The target was a DUF3077 domain-containing protein from Pseudomonas. The binder, a nanobody, faced a site formed by helices and the loop between them.

Target sequence: MYSQPRHYPPGASKRFALEQNQRLFDKAFALQHAAYEMLERSDLDAETFSHYQALKTKAHNQAREAIEHLQLVDRDIA

Starting nanobody: QVQLVESGGGLVQAGGSLRLSCGASGTTFSIVIIGWYRQASGKQRELVASIFRGDRTLYADSVKGRFTISRDNAKNTVYLQMNSLKPEDTAVYYCKADDRRDILNPDYWGQGTQVTVSS

Predicted structure:
């Protein structure tokens, strides 16, 4: 069971925010990996290529959100 | 940073041929996925042809057997040879570079080149 303290020290607050940021990046890279697996399939066709493009767009958007979150962590919490 | 420049569009009679070129700066085409897309007036942009690492290719059904995508790595250029052109091939043709190595850099698009096929 994880502790979720309220009003913890600034260093702990930043550490928690950075851990959440890492989860956002991990999700983006997982989406990218899934997209590349589709691209490497031997049965690649127009439909599969369309799914690749959708997943890549989702991965990109998730990565941009992670970058924006990281910038907030550096400015507003640190 | 990455710039794509299409050329080779124009007006051609049905049954004719055109070769489109897509040149790049700021990236090496041999390591990215390059695609040609087209957008006819009032329609959504659609895939025409794509060339992958290892020169594997993919074509839309509507252009198979008539269009050929190829790559010249020495010139950092991708070509679309369009033969047996039909009026329904009329569209703005766009080159796209997909650098899958960099999750933060999305697709790069050229400005487009107009192809008009008269009957």
């Amino acid at each position: 069971m994880y502790s979720q303290p309220r009003h913890y020290p600034p260093g702990a607050s930043k550490r928690f925010a950075l851990e959440q940021n890492q989860r956002l990046f991990d999700k983006a890279f997982a989406l990218q990996h899934a997209a590349y697996e589709m691209l490497e399939r031997s049965d690649l066709d127009a439909e599969t290529f369309s799914h690749y493009q959708a997943l890549k767009t989702k991965a990109h958007n998730q990565a941009r959100e992670a970058i924006e979150h990281l910038q907030l962590v550096d400015r507003d919490i640190a | 940073q990455v710039q794509l420049v299409e050329s080779g569009g124009g007006l051609v009679q049905a049954g004719g041929s055109l070769r489109l070129s897509c040149g790049a700066s700021g990236t090496t085409f041999s390591i990215v996925i390059i695609g040609w897309y087209r957008q006819a007036s009032g329609k959504q942009r659609e895939l025409v042809a794509s060339i992958f690492r290892g020169d594997r290719t993919l074509y839309a059904d509507s252009v198979k057997g008539r269009f050929t995508i190829s790559r010249d790595n020495a010139k950092n250029t991708v070509y679309l040879q369009m033969n047996s052109l039909k009026p329904e091939d009329t569209a703005v043709y766009y080159c796209k570079a997909d650098d899958r190595r960099d999750i933060l850099n999305p697709d790069y698009w050229g400005q487009g080149t107009q192809v008009t096929v008269s009957s």

Residues are numbered sequentially along each chain, not by an antibody scheme. All structures and binding effects here were computed, and only experiments could confirm them.

The first mutant changed D to R at position 98 in CDR3, where the aspartate formed a hydrogen bond with target Y52 and a salt bridge with target K56. Predicted affinity declined, and no reliable bound arrangement emerged. Arginine probably replaced attraction to the lysine with repulsion.

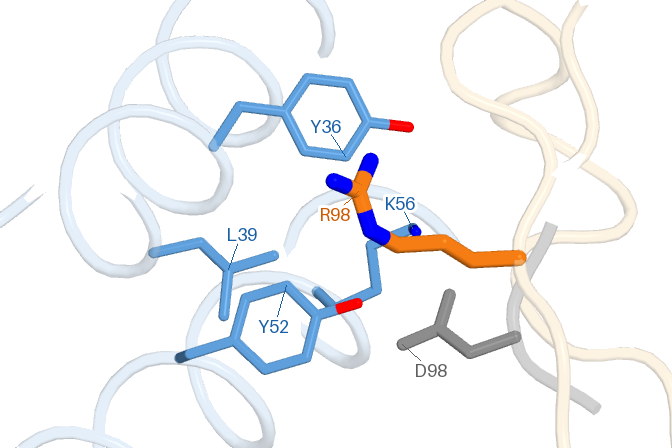
D to R at position 98, with the old side chain gray, the new one orange, and target Y36, L39, Y52 and K56 blue. These views use one predicted model apiece and draw its polar contacts as dashes; only those that persist from model to model count as bonds in the text.

The second mutant combined I to P at position 33 in CDR1 with D to T at 99 and I to F at 103 in CDR3. Binder I33 touched target L39, D99 had no steady partner, and I103 lay against target A28, F29, Q32, A59 and A63. The mutations left a weaker predicted binder. It could not be placed with confidence, so contacts could not identify the cause.

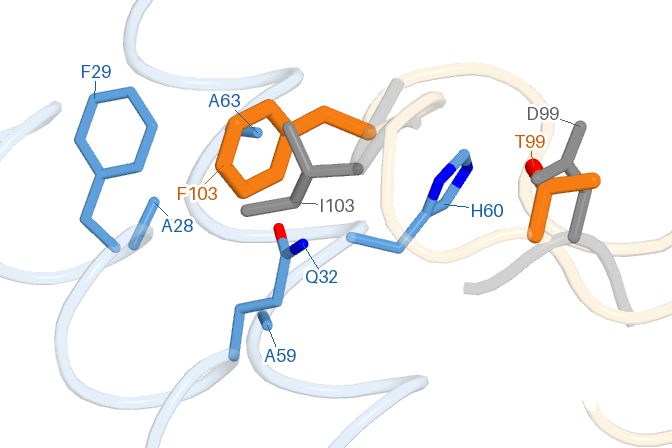
I to F at position 103 and D to T at 99, with target A28, F29, Q32, A59, H60 and A63.

Next came F to W at position 52 in CDR2 and D to N at 107 in CDR3. The phenylalanine rested on target L39, L44 and F49, while the aspartate paired with target K56. The modelled grip was about as tight as before, and neither mutation was kept. Tryptophan retained L39 and L44, and asparagine hydrogen-bonded to K56, so each apparently did much of the old job.

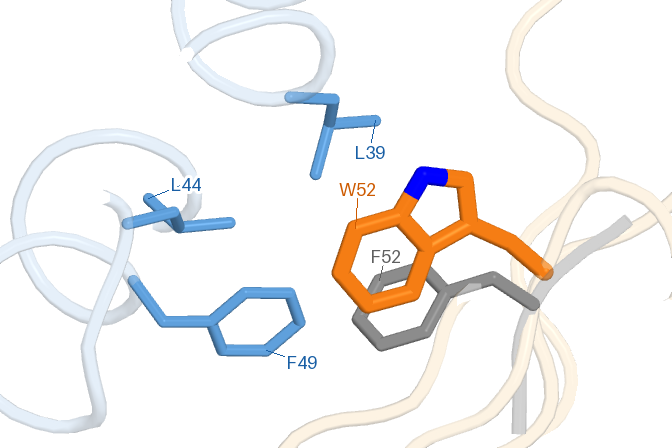
F to W at position 52, with target L39, L44 and F49.

Another mutant carried D to Y at position 98, D to Q at 102 and L to Y at 104. Binder D98 held target Y52 and K56, D102 had no stable contact, and L104 touched target A63 and I67. Predicted binding was looser than for the running best, with no dependable bound structure. Losing the salt bridge was a plausible cause, though not an isolated one.

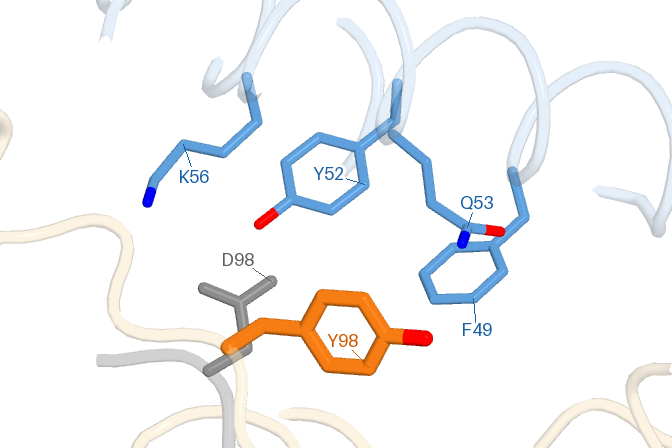
D to Y at position 98, with target F49, Y52, Q53 and K56.

N to V at position 105 altered a CDR3 residue with no lasting target contact. Computed affinity held steady, and the starting design stayed. Valine only grazed target H60, and new contacts from binder I33 and S50 to target F49 brought no evident benefit.

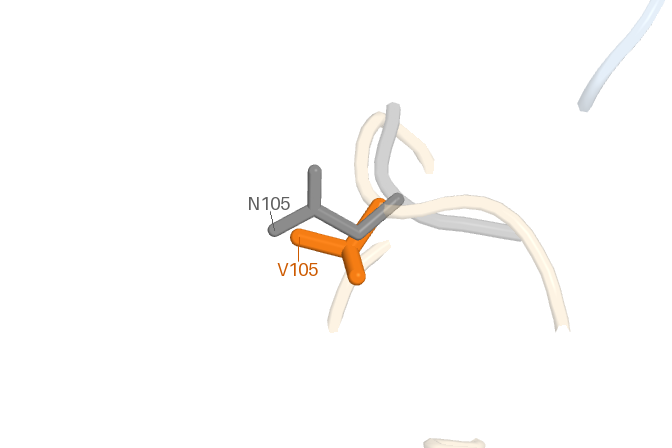
N to V at position 105, with no target residue near enough to draw.

D to W at position 98 replaced the partner of target Y52 and K56. It left the nanobody a weaker predicted binder, without a reliable placement. Like arginine and tyrosine, tryptophan added bulk and removed the negative charge, either of which could have mattered.

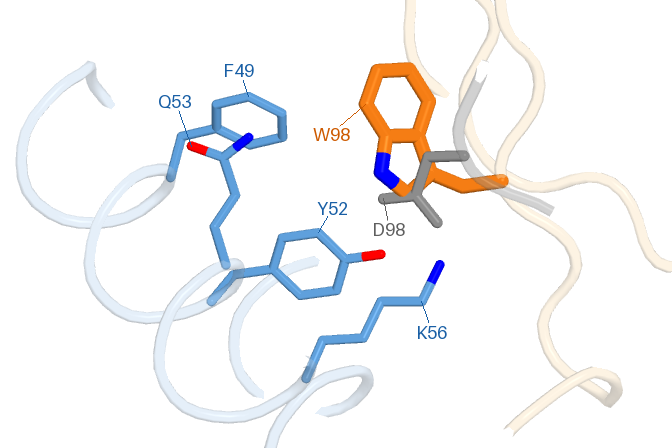
D to W at position 98, with target F49, Y52, Q53 and K56.

The next mutant paired R to W at position 100 with I to Y at 103. The arginine lay on target Y36 and L39, and the isoleucine on the patch around target F29 and A59. The modelled grip tightened, and this became the running best. Binder W100 added target Y52 and moved its backbone hydrogen bond from target Y36 to Q32, while Y103 kept the isoleucine's contacts. Binder I33 gained target F49 and the D99 backbone bonded to target K56, although L104 lost its contacts. Tryptophan may have suited the aromatic surface, but neither mutation could be credited alone.

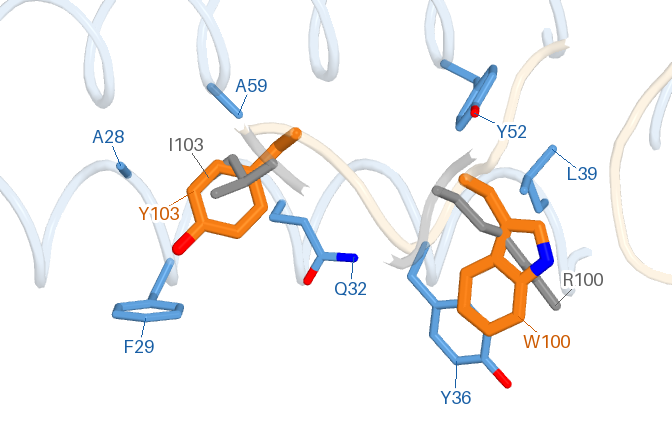
R to W at position 100 and I to Y at 103, with target A28, F29, Q32, Y36, L39, Y52 and A59.

W to P at position 100 then replaced the ring lying against target Y36, L39 and Y52. Predicted binding was tighter than for the running best, and proline was carried forward. The contacts were unchanged and did not explain the gain. Proline restricts the backbone and may have held CDR3 in a suitable shape.

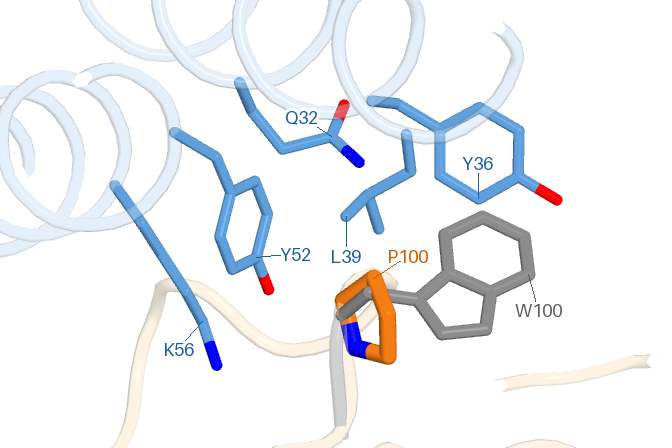
W to P at position 100, with target Q32, Y36, L39, Y52 and K56.

Y to I at position 103 followed, together with P to L at 106 and D to G at 107. The tyrosine covered the patch around target F29, the proline touched target H60, and the aspartate paired with target K56. Predicted affinity improved, making this the running best. Binder I103 covered the same patch, L106 reached both K56 and H60, and G107 gave up the salt bridge. The backbones of binder R101 and N105 gained hydrogen bonds to target Q32 and K56, respectively, suggesting that the combination let the loop settle more closely.

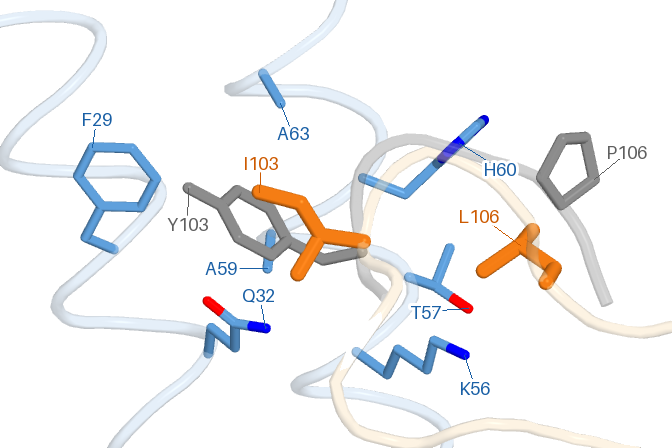
Y to I at position 103 and P to L at 106, with target F29, Q32, K56, T57, A59, H60 and A63.

R to K at position 56 changed a CDR2 arginine that touched target L44 and bonded to the backbone of target R41 and S42. This left an about equally good predicted binder, and arginine stayed. Lysine kept only the bond to R41, so the other contacts probably added little.

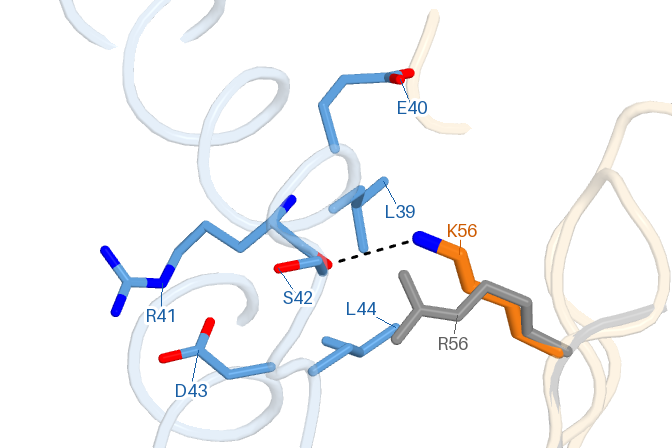
R to K at position 56, with target L39 through L44.

F to L at position 52 removed the ring resting on target L39, L44 and F49. The computed grip was much as before, and phenylalanine remained. Leucine merely brushed L39 and L44, and binder R53 lost a salt bridge to target E40. New contacts, including binder L58 with target L44 and binder L106 with target T57, may have compensated.

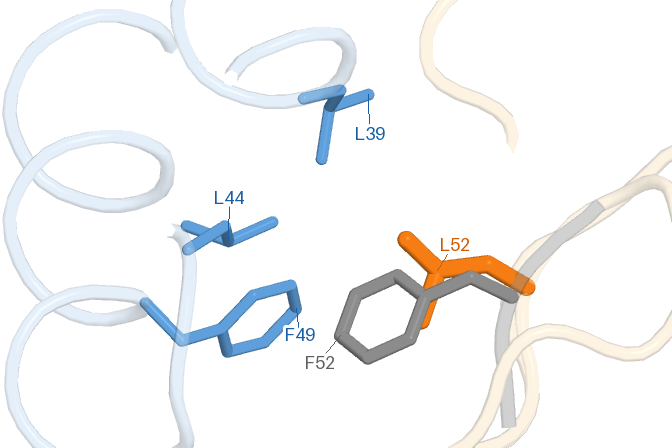
F to L at position 52, with target L39, L44 and F49.

P to V at position 100 exchanged the residue seated on target Y36, L39 and Y52. The mutant was predicted to bind more loosely than the running best. Valine kept all three contacts and even made backbone hydrogen bonds to target Q32 and Y36. As with tryptophan, the difference may have lain in proline's restraint of the loop.

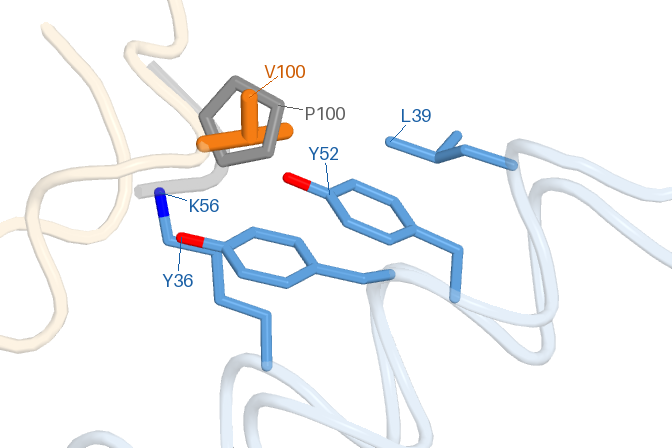
P to V at position 100, with target Y36, L39, Y52 and K56.

D to E at position 98 came with R to F at 101. The aspartate held target Y52 and K56, and the arginine's backbone bonded to target Q32. Modelled affinity declined. Binder E98 bonded to target Q53 instead, F101 leaned on target Y36, and N105 lost its bond to target K56. Glutamate may have been too long for the original pairing, though F101 could have shared the blame.

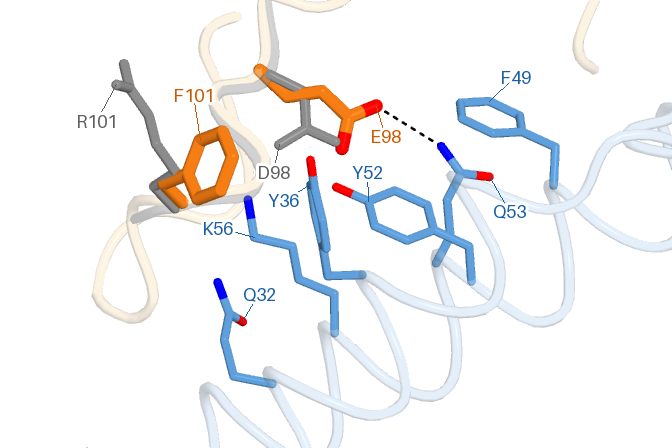
D to E at position 98 and R to F at 101, with target Q32, Y36, F49, Y52, Q53 and K56.

F to V at position 52 was combined with P to V at 100. Both old residues touched target L39, the phenylalanine also meeting target L44 and F49, and the proline target Y36 and Y52. The pair left a weaker predicted binder. Binder V52 lost L39, while V100 kept the proline's packing. Valine at 100 had been unfavorable alone and might have sufficed here.

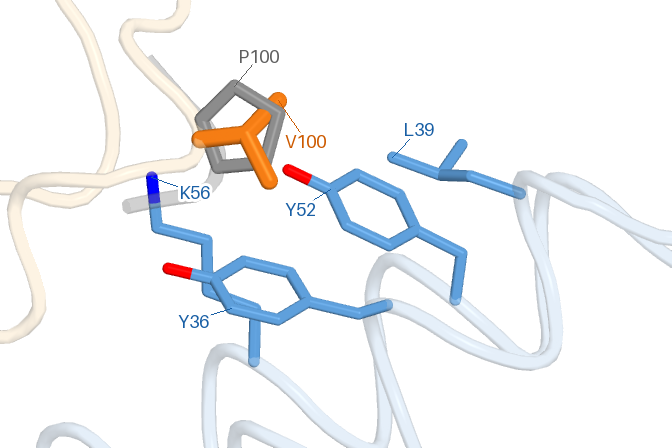
P to V at position 100, with target Y36, L39, Y52 and K56.

F to Y at position 52 accompanied N to D at 105. The phenylalanine covered target L39, L44 and F49, and the asparagine's backbone bonded to target K56. The computed grip loosened. Binder D105 kept that bond, but the new tyrosine only skimmed target Y36 and E40, and binder I103 lost its backbone bond to target H60. The hydroxyl may have been unwelcome on the nonpolar patch, although its effect was not isolated.

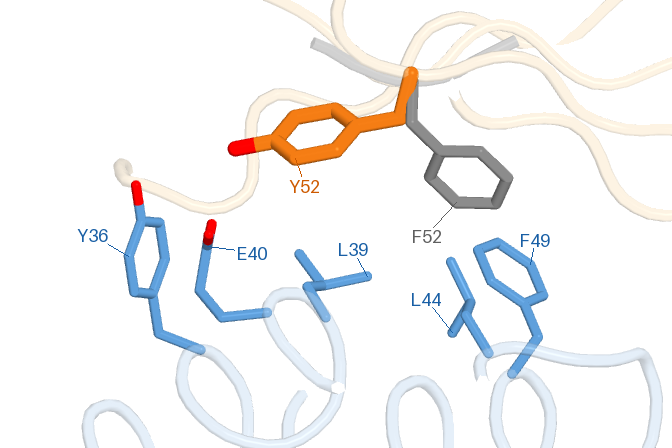
F to Y at position 52, with target Y36, L39, E40, L44 and F49.

L to Y at position 104 enlarged a residue that in the running best touched target I67. Predicted binding was on par with that design, and leucine stayed. Tyrosine added target A63 and a backbone bond to target H60, suggesting that extra contact at this edge counted for little.

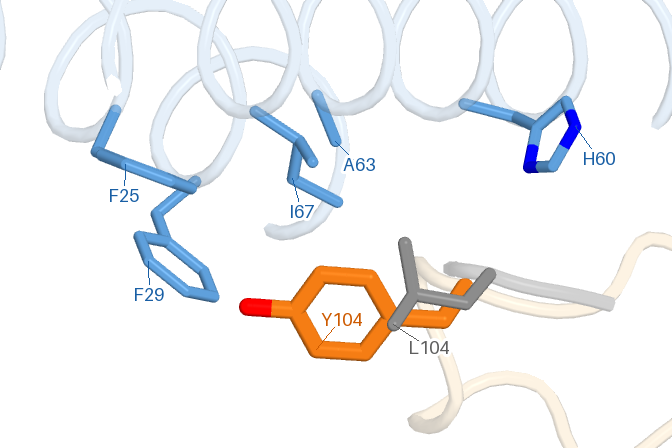
L to Y at position 104, with target F25, F29, H60, A63 and I67.

D to N at position 98 and L to V at 104 altered the partner of target Y52 and K56 and the neighbor of target I67. Predicted affinity fell sharply. Binder N98 kept the hydrogen bond to Y52 but lost the salt bridge, and V104 traded I67 for a backbone bond to target H60. Binder D99 and N105 also released target K56, and R53 released target E40. Removing the charge probably unsettled this network, though valine may have contributed.

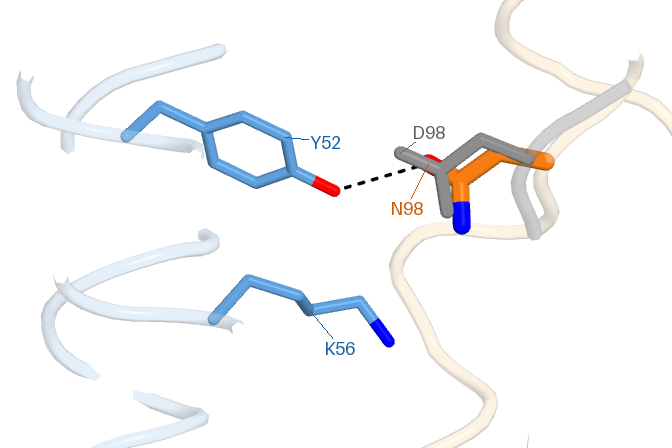
D to N at position 98, with target Y52 and K56.

The best design overall differed from the start by R to P at position 100, P to L at 106 and D to G at 107. It was predicted to bind far better, with moderate confidence in its modelled interface.

Final nanobody: QVQLVESGGGLVQAGGSLRLSCGASGTTFSIVIIGWYRQASGKQRELVASIFRGDRTLYADSVKGRFTISRDNAKNTVYLQMNSLKPEDTAVYYCKADDPRDILNLGYWGQGTQVTVSS

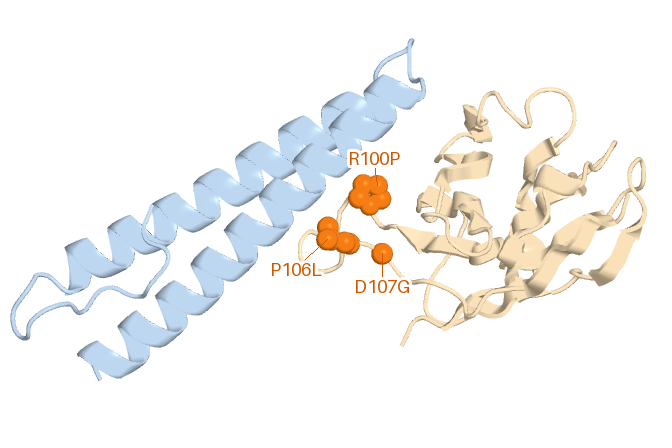
The final complex, with the target pale blue, the binder pale orange, and side chains that differ from the start as orange spheres.

For this target, the predictions favored a short, acidic aspartate at binder position 98, pairing with target Y52 and K56 while the CDR3 backbone made further bonds to that lysine. They preferred proline at 100 against target Y36, L39 and Y52. Isoleucine at 103 on the patch around target F29, leucine at 106 over target K56 and H60, and glycine at 107 were favored as a set.

Nonpolar binder residues at 33, 47, 52 and 58 covered the surface around target L39 and F49, with phenylalanine or leucine serving at 52. Either arginine or lysine at binder position 56 suited the target's loop backbone. The predictions argued against replacing binder D98 or P100 and, less certainly, against tyrosine at 52. They gave no reward for extra contacts alone at 104 or 105.